Fitting a nanobody to a GAF and ANTAR domain-containing protein

The binder covers a patch of helix, strand and loop on a GAF and ANTAR domain-containing protein from Nocardioides anomalus. The patch is mostly alanine, valine and leucine, with a few polar and charged residues among them. Structures and outcomes here are computational: a prediction, not an assay, decides each result.

Target sequence: MRAASEGDDLTVLVAGALHLVPRAEHASLAVRRTRRRLETAASSSAIAAHVDGLQHQLGAGPCVEAVATGQVCLVDDVRNDHRWPAWSDGVTALGVGSVLCVPLAASAEPLGALTVCSRQEHAFDAEGLDVSVALAGVVGHLVQVREERDQLSVALQSRHTIGVAQGILMARYHLGVEGAFAVLRRLSADHNTKLRDVAAQVAAGGDLPDGATGDGRR

Starting nanobody: DVQLQESGGGSVQAGGSLTLSCTASGLIDEIIREGWYRQAPGKERELIATIYILGITYYKDSVQGRFIITRDNTGDNTKSTVTLQMNRLKPEDTAVYYCNTLLVRDGVETWGQGTRVTVSS

Backbone model:
């Protein structure tokens, strides 16, 4: 009933898994940083964080598999699952008996995975799968919206900076809008530097960057 | 409500393949997931494969890598068709296979009539 803290939406959703997913005792959210690297973005407990951390350290495990395939990965009995022996040994030492990993999206680039676990073997049945997938959908949407907002914010800042740089070049070199932009694109290509970074240098210095001043460096 | 029509069963030799089909009609916009259960003689019904509206799938270990569940997204908005491609069939796969759907409203499951699959050695 009480509204969640705006600063901890992911943590609230992860903790909510313990109330929604039958027999779940620990939960975590891992988000993909690169094609091969996951990072724990939120967890309900130190045990959940360790279950995730073992996978990140080993580069293998049920969460890694779920993200790679877009399929739910259920470890119904950790002691008797031999797919990832090093991970299973570590997870057994934490007292965990079963683990359910659900990818956040089935698209070509899954965003990460939601993991729930229990001390009980065979803790997660069809209902647990259904609830976990539903929750992963909500969490996945939130992660995607945050990612898109971050990318849009960077793009907006870049457009303003590029506009300033164009204006400076237009005034200094009597260029049109297209001509000033073409200069920025050429500098970006010639120096293998992002357009926004070239524009930031022009905006900060009030002229072309060092080494690009029109004398053709010797 | 949702109505389910199953097809595709039959008899096959071990190592063979069959494709099961399940077409849902009615309130299909409320379907959260579609899946397949099976029930071997003298055993309880077990979940073997599921596909959710987000495209996430689940497979029971005994069928993982052999069975493929897919949703047909062709443009008939009045129906939803899910197929189960069953490859490298084993005698242990002999069972009645049931299509099953879960709806958002009420959490009500709907079951197909069942489709017999027999795998002979």
């Amino acid at each position: 009933m009480r509204a969640a803290s705006e600063g901890d939406d992911l943590t609230v959703l992860v903790a909510g898994a313990l109330h929604l997913v039958p027999r779940a005792e620990h939960a975590s959210l891992a988000v993909r940083r690169t094609r091969r690297r996951l990072e724990t973005a939120a967890s309900s407990s130190a045990i959940a964080a360790h279950v995730d951390g073992l996978q990140h350290q080993l580069g293998a495990g049920p969460c890694v598999e779920a993200v790679a395939t877009g399929q739910v990965c259920l470890v119904d009995d950790v002691r008797n699952d031999h797919r990832w022996p090093a991970w299973s040994d570590g997870v057994t030492a934490l007292g965990v008996g079963s683990v359910l990993c659900v990818p956040l999206a089935a698209s070509a680039e899954p965003l990460g995975a939601l993991t729930v676990c229990s001390r009980q073997e065979h803790a997660f049945d069809a209902e647990g799968l259904d609830v976990s997938v539903a929750l992963a959908g909500v969490v996945g949407h939130l992660v995607q919206v945050r990612e898109e907002r971050d990318q849009l914010s960077v793009a907006l800042q870049s457009r303003h900076t590029i506009g300033v740089a164009q204006g400076i070049l237009m005034a200094r070199y009597h260029l049109g809008v297209e001509g000033a932009f073409a200069v920025l694109r050429r500098l970006s290509a010639d120096h293998n530097t992002k357009l926004r970074d070239v524009a930031a240098q022009v905006a900060a210095g009030g002229d072309l960057p060092d080494g690009a001043t029109g004398d053709g460096r010797r | 409500d949702v109505q389910l029509q199953e097809s595709g069963g039959g008899s096959v030799q071990a190592g063979g393949s069959l494709t099961l089909s399940c077409t849902a009609s009615g309130l299909i916009d409320e379907i959260i997931r579609e899946g397949w259960y099976r029930q071997a003689p003298g055993k309880e019904r077990e979940l073997i494969a599921t596909i959710y509206i987000l495209g996430i799938t689940y497979y029971k270990d005994s069928v993982q890598g052999r069975f493929i569940i897919t949703r047909d997204n062709t443009g008939d908005n009045t129906k939803s068709t899910v197929t189960l491609q069953m490859n490298r069939l084993k005698p242990e796969d002999t069972a009645v296979y049931y299509c099953n759907t879960l709806l958002v409203r009420d959490g009500v499951e709907t079951w197909g009539q069942g489709t017999r699959v027999t795998v002979s050695s």

Numbering runs sequentially along each chain, not by an antibody scheme. Each variant is built on the parent sequence, the best design so far, and compared with it.

1. Y52H, G55V and Y59D all fall in the binder's CDR2. Y52 hydrogen-bonds to target D130 and lies against D130 and V133, G55 grazes target A106, and Y59 rests on target Q71. The predicted interaction suffers greatly. The variant cannot be placed reliably on the target, so its contacts are unknown. Histidine may be too short to do tyrosine's job, though any of the replacements could be responsible.

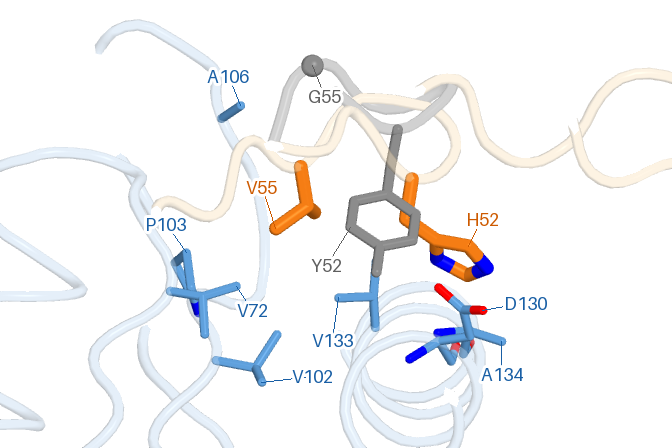
Y52H and G55V overlaid on the parent pose near target A106, D130 and V133, with old side chains gray, new ones orange and target residues blue. Each close-up shows one of several predicted models, with close polar atoms joined by dashes; the text goes by what most predictions agree on, which may be fewer bonds.

2. Y52L and G55N change the tyrosine that bonds to target D130 and the glycine beside target A106. The outcome is a large predicted loss of binding, with no dependable pose. Leucine keeps hydrophobic bulk but lacks the ring and hydroxyl, a plausible cost that cannot be separated from that of G55N.

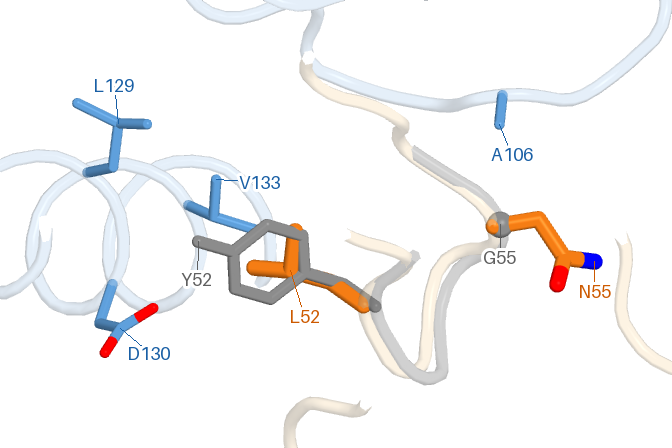
Y52L and G55N overlaid on the parent pose near target A106, D130 and V133.

3. L54V, G55N and T57V alter CDR2 where L54 brushes target A106 and G137, G55 grazes A106, and T57 makes a backbone-to-backbone hydrogen bond with target V72. Once they are introduced, the nanobody is predicted to bind more weakly. V57 keeps the backbone bond, V54 just reaches target V133, and N55 finds no lasting partner. These small shifts explain little. Perhaps the loop needs glycine's unusual backbone freedom at position 55.

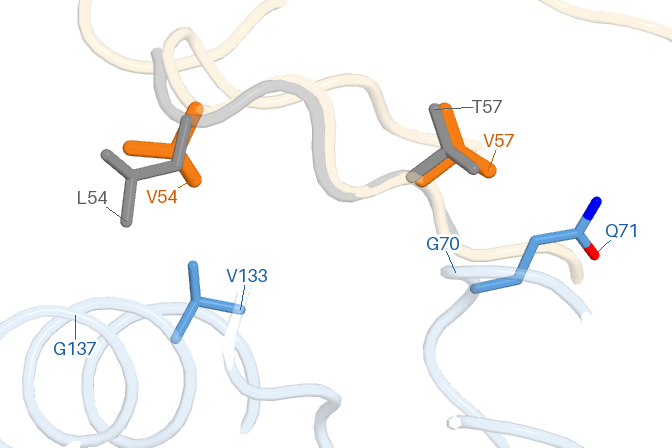
T57V and L54V with target G70, Q71, V133 and G137.

4. T57N, Y58G and L102I span CDR2 and CDR3. T57 pairs with the backbone of target V72, Y58 covers target V72, L74 and L129, and L102 leans on target D130. The modelled interaction suffers badly, and no clear pose emerges. Removing the Y58 ring probably leaves a hydrophobic patch uncovered, although the other replacements may contribute.

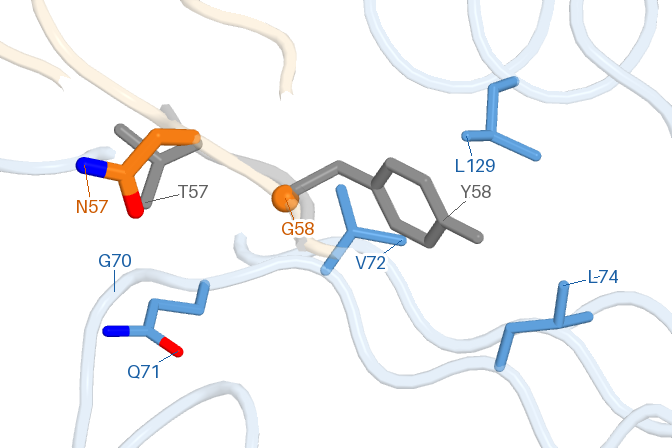
Y58G and T57N overlaid on the parent pose near target V72, L74 and L129.

5. Y52R, L54P and I56V affect the hydrogen bond to target D130, a light touch on target A106 and G137, and packing against target P103, respectively. The outcome is a large computed loss of binding, with no reliable placement. Arginine could pair with aspartate but may not reproduce tyrosine's fit, and proline may distort the loop.

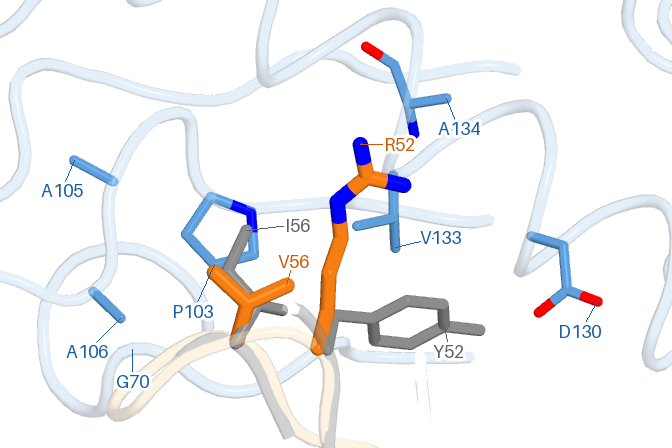
I56V and Y52R overlaid on the parent pose near target P103, D130 and V133.

6. Y52V, T57K and Y59L replace residues that meet the target at D130 and V133, at the V72 backbone, and at Q71, respectively. With these in place, the nanobody is expected to bind far more weakly, and its position is uncertain. Trading both aromatic rings for smaller aliphatic groups plausibly leaves gaps in the interface.

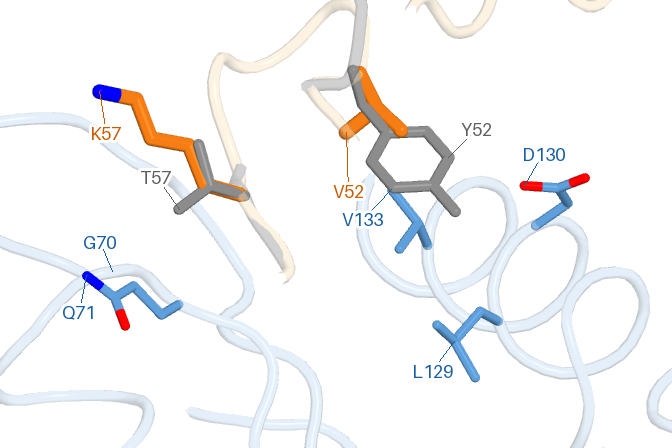
Y52V and T57K overlaid on the parent pose near target Q71, D130 and V133.

7. Y52N, L54M and T57K change the tyrosine on target D130 and V133, the leucine skimming target A106 and G137, and the threonine bonded to target V72. The predicted interaction suffers severely, leaving no trustworthy pose. Asparagine can donate a hydrogen bond, so the result hints that reach and packing also matter at position 52.

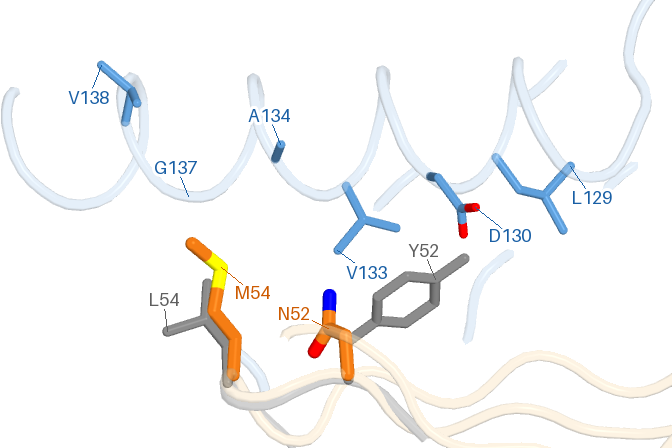
L54M and Y52N overlaid on the parent pose near target D130, V133 and G137.

8. Y52W, L54W and I56D enlarge the residues beside target D130 and A106 and put a charge where isoleucine meets target P103. The outcome is a large predicted loss of binding, without a settled pose. The tryptophans may crowd the site, and burying aspartate against a nonpolar proline is likely to be costly.

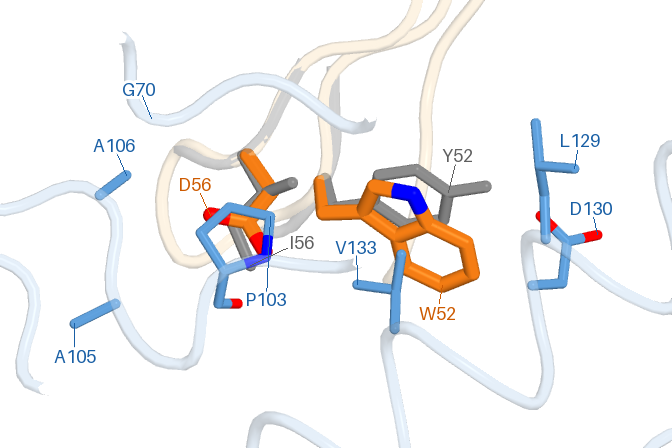
Y52W and I56D overlaid on the parent pose near target P103, D130 and V133.

9. R33K, I56V and Y58V each shorten a side chain. R33, in CDR1, forms a salt bridge with target D130, while I56 rests on target P103 and Y58 on target V72, L74 and L129. Once these are introduced, modelled binding becomes much weaker and the placement is unreliable. Charge and hydrophobic character are broadly retained, which suggests that size and shape count too.

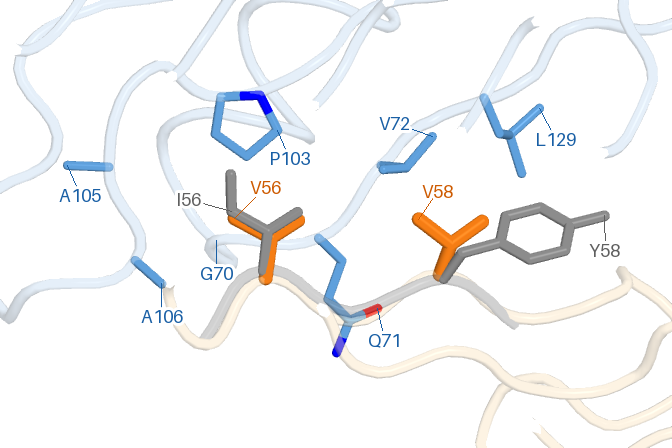
I56V and Y58V overlaid on the parent pose near target V72, P103 and L129.

10. R33E, Y58I and L102Y alter the arginine and leucine against target D130, along with the ring over target V72, L74 and L129. The computed interaction suffers heavily, and no convincing pose results. Glutamate would turn the salt bridge into a repulsion between acids, a likely contributor that is not tested alone.

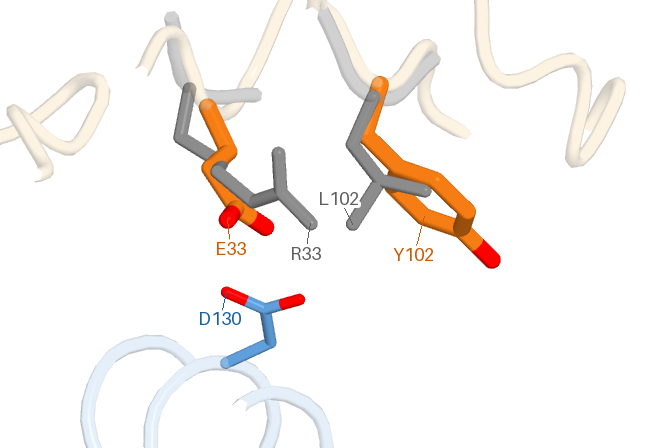
L102Y and R33E overlaid on the parent pose near target D130.

11. L54Y, T57P and Y58F change the light contact with target A106 and G137, the backbone partner of target V72, and the ring on the hydrophobic patch. The outcome is a large predicted loss of binding, with the pose unresolved. Proline has no backbone NH and restricts the chain, so it may break the pairing with V72. The milder Y58F cannot be judged separately. The parent sequence is still the starting design.

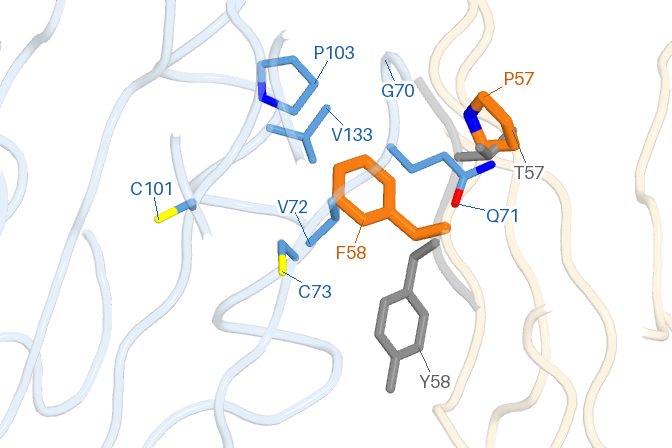
Y58F and T57P overlaid on the parent pose near target Q71, V72 and P103.

12. I32F changes a CDR1 residue with no consistent target contact, and T57I changes the backbone partner of target V72. Once both are introduced, the nanobody is predicted to bind more tightly. F32 lies against target D130, V133 and A134, and I57 keeps the backbone bond, while binder L102 eases away from D130. The ring's added coverage of the helix is a likely reason, though T57I may also help. Both replacements enter the parent sequence.

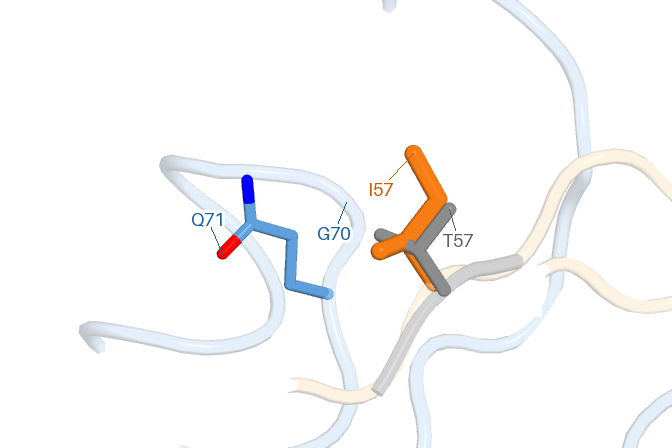
T57I with target G70 and Q71.

13. L54H, I57L and L102F come next. In the parent sequence, L54 brushes target A105, A106 and G137, I57 bonds to target V72, and L102 only grazes target D130. The predicted interaction is essentially unaffected. H54 skims A105, L57 retains the backbone bond, and F102 has no regular contact. The contacts given up were faint, which may explain the tolerance. These replacements are not kept.

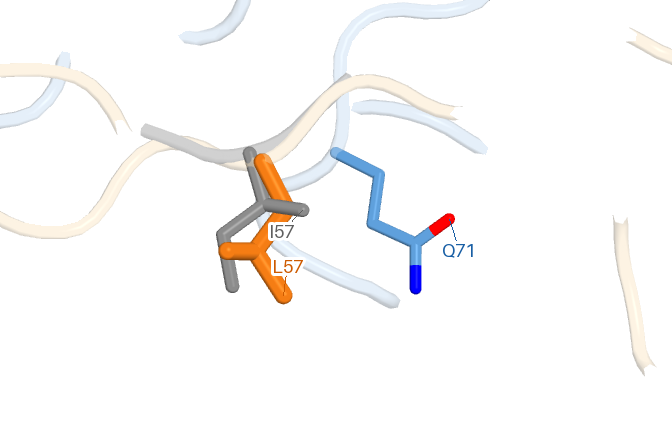
I57L with target Q71.

14. D29S and E109S remove acids from CDR1 and CDR3, neither in sustained contact with the target, while L54N changes the leucine near target A105, A106 and G137. The outcome is a predicted gain in binding. Neither serine makes a steady contact, and N54 lightly touches target A105 and V133. Binder L102 settles back against target D130, while F32 loses its packing with V133. The contacts offer no clear explanation, though less negative charge may suit a site bearing aspartates. All three replacements are carried forward.

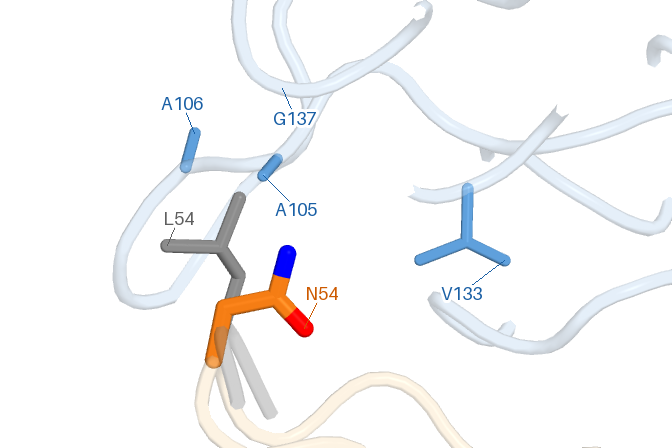
L54N with target A105, A106, V133 and G137.

15. I28V in CDR1, with V104S and R105L in CDR3, replaces residues that have no stable target contact. Once they are introduced, the nanobody becomes a tighter binder in the prediction. Binder L105 now rests against target D130 in place of L102, while V28 and S104 still lack steady contacts. Leucine at 105 may fit the helix more comfortably, but its effect is not isolated. All three are kept.

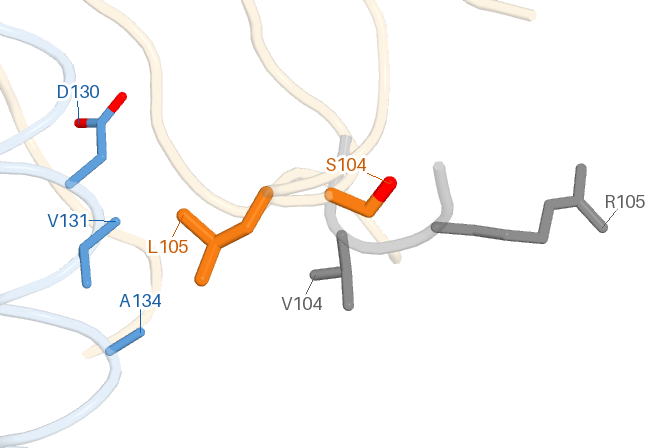
R105L and V104S near target D130, V131 and A134, with the parent overlaid on the new pose.

The best design carries I28V, D29S, I32F, L54N, T57I, V104S, R105L and E109S. It is predicted to bind far better than the starting nanobody, and its interface is modelled with confidence.

Final sequence: DVQLQESGGGSVQAGGSLTLSCTASGLVSEIFREGWYRQAPGKERELIATIYINGIIYYKDSVQGRFIITRDNTGDNTKSTVTLQMNRLKPEDTAVYYCNTLLSLDGVSTWGQGTRVTVSS

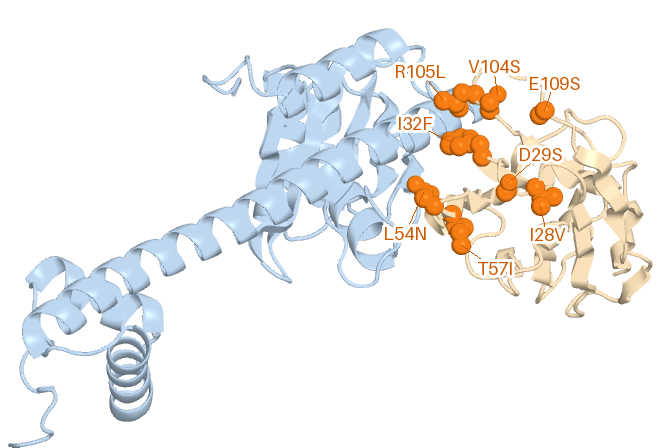
The final complex, with the target pale blue, the binder pale orange and side chains that differ from the start as orange spheres.

The predictions favor a binder that surrounds target D130: arginine at 33 for the salt bridge, tyrosine at 52 for a hydrogen bond and packing, and hydrophobic support from F32 and L105. Along CDR2, they favor isoleucine at 56 against target P103, A106 and V133, tyrosine at 58 over target V72, L74 and L129, and tyrosine at 59 on target Q71. Position 57 works through its backbone, and threonine, valine, isoleucine and leucine all preserve its bond to V72. In the framework, L47 meets target A126, Q64 bonds to Q71, and D61 sits near the like-charged target D81, but none of these is tested.

Every variant that replaces binder R33, Y52, G55, I56, Y58 or Y59 fares worse, though always with other replacements present. The predictions therefore favor preserving these residues, avoiding acids at 33 and 56 and proline at 57, and seeking gains at loop positions that do not yet engage the target firmly.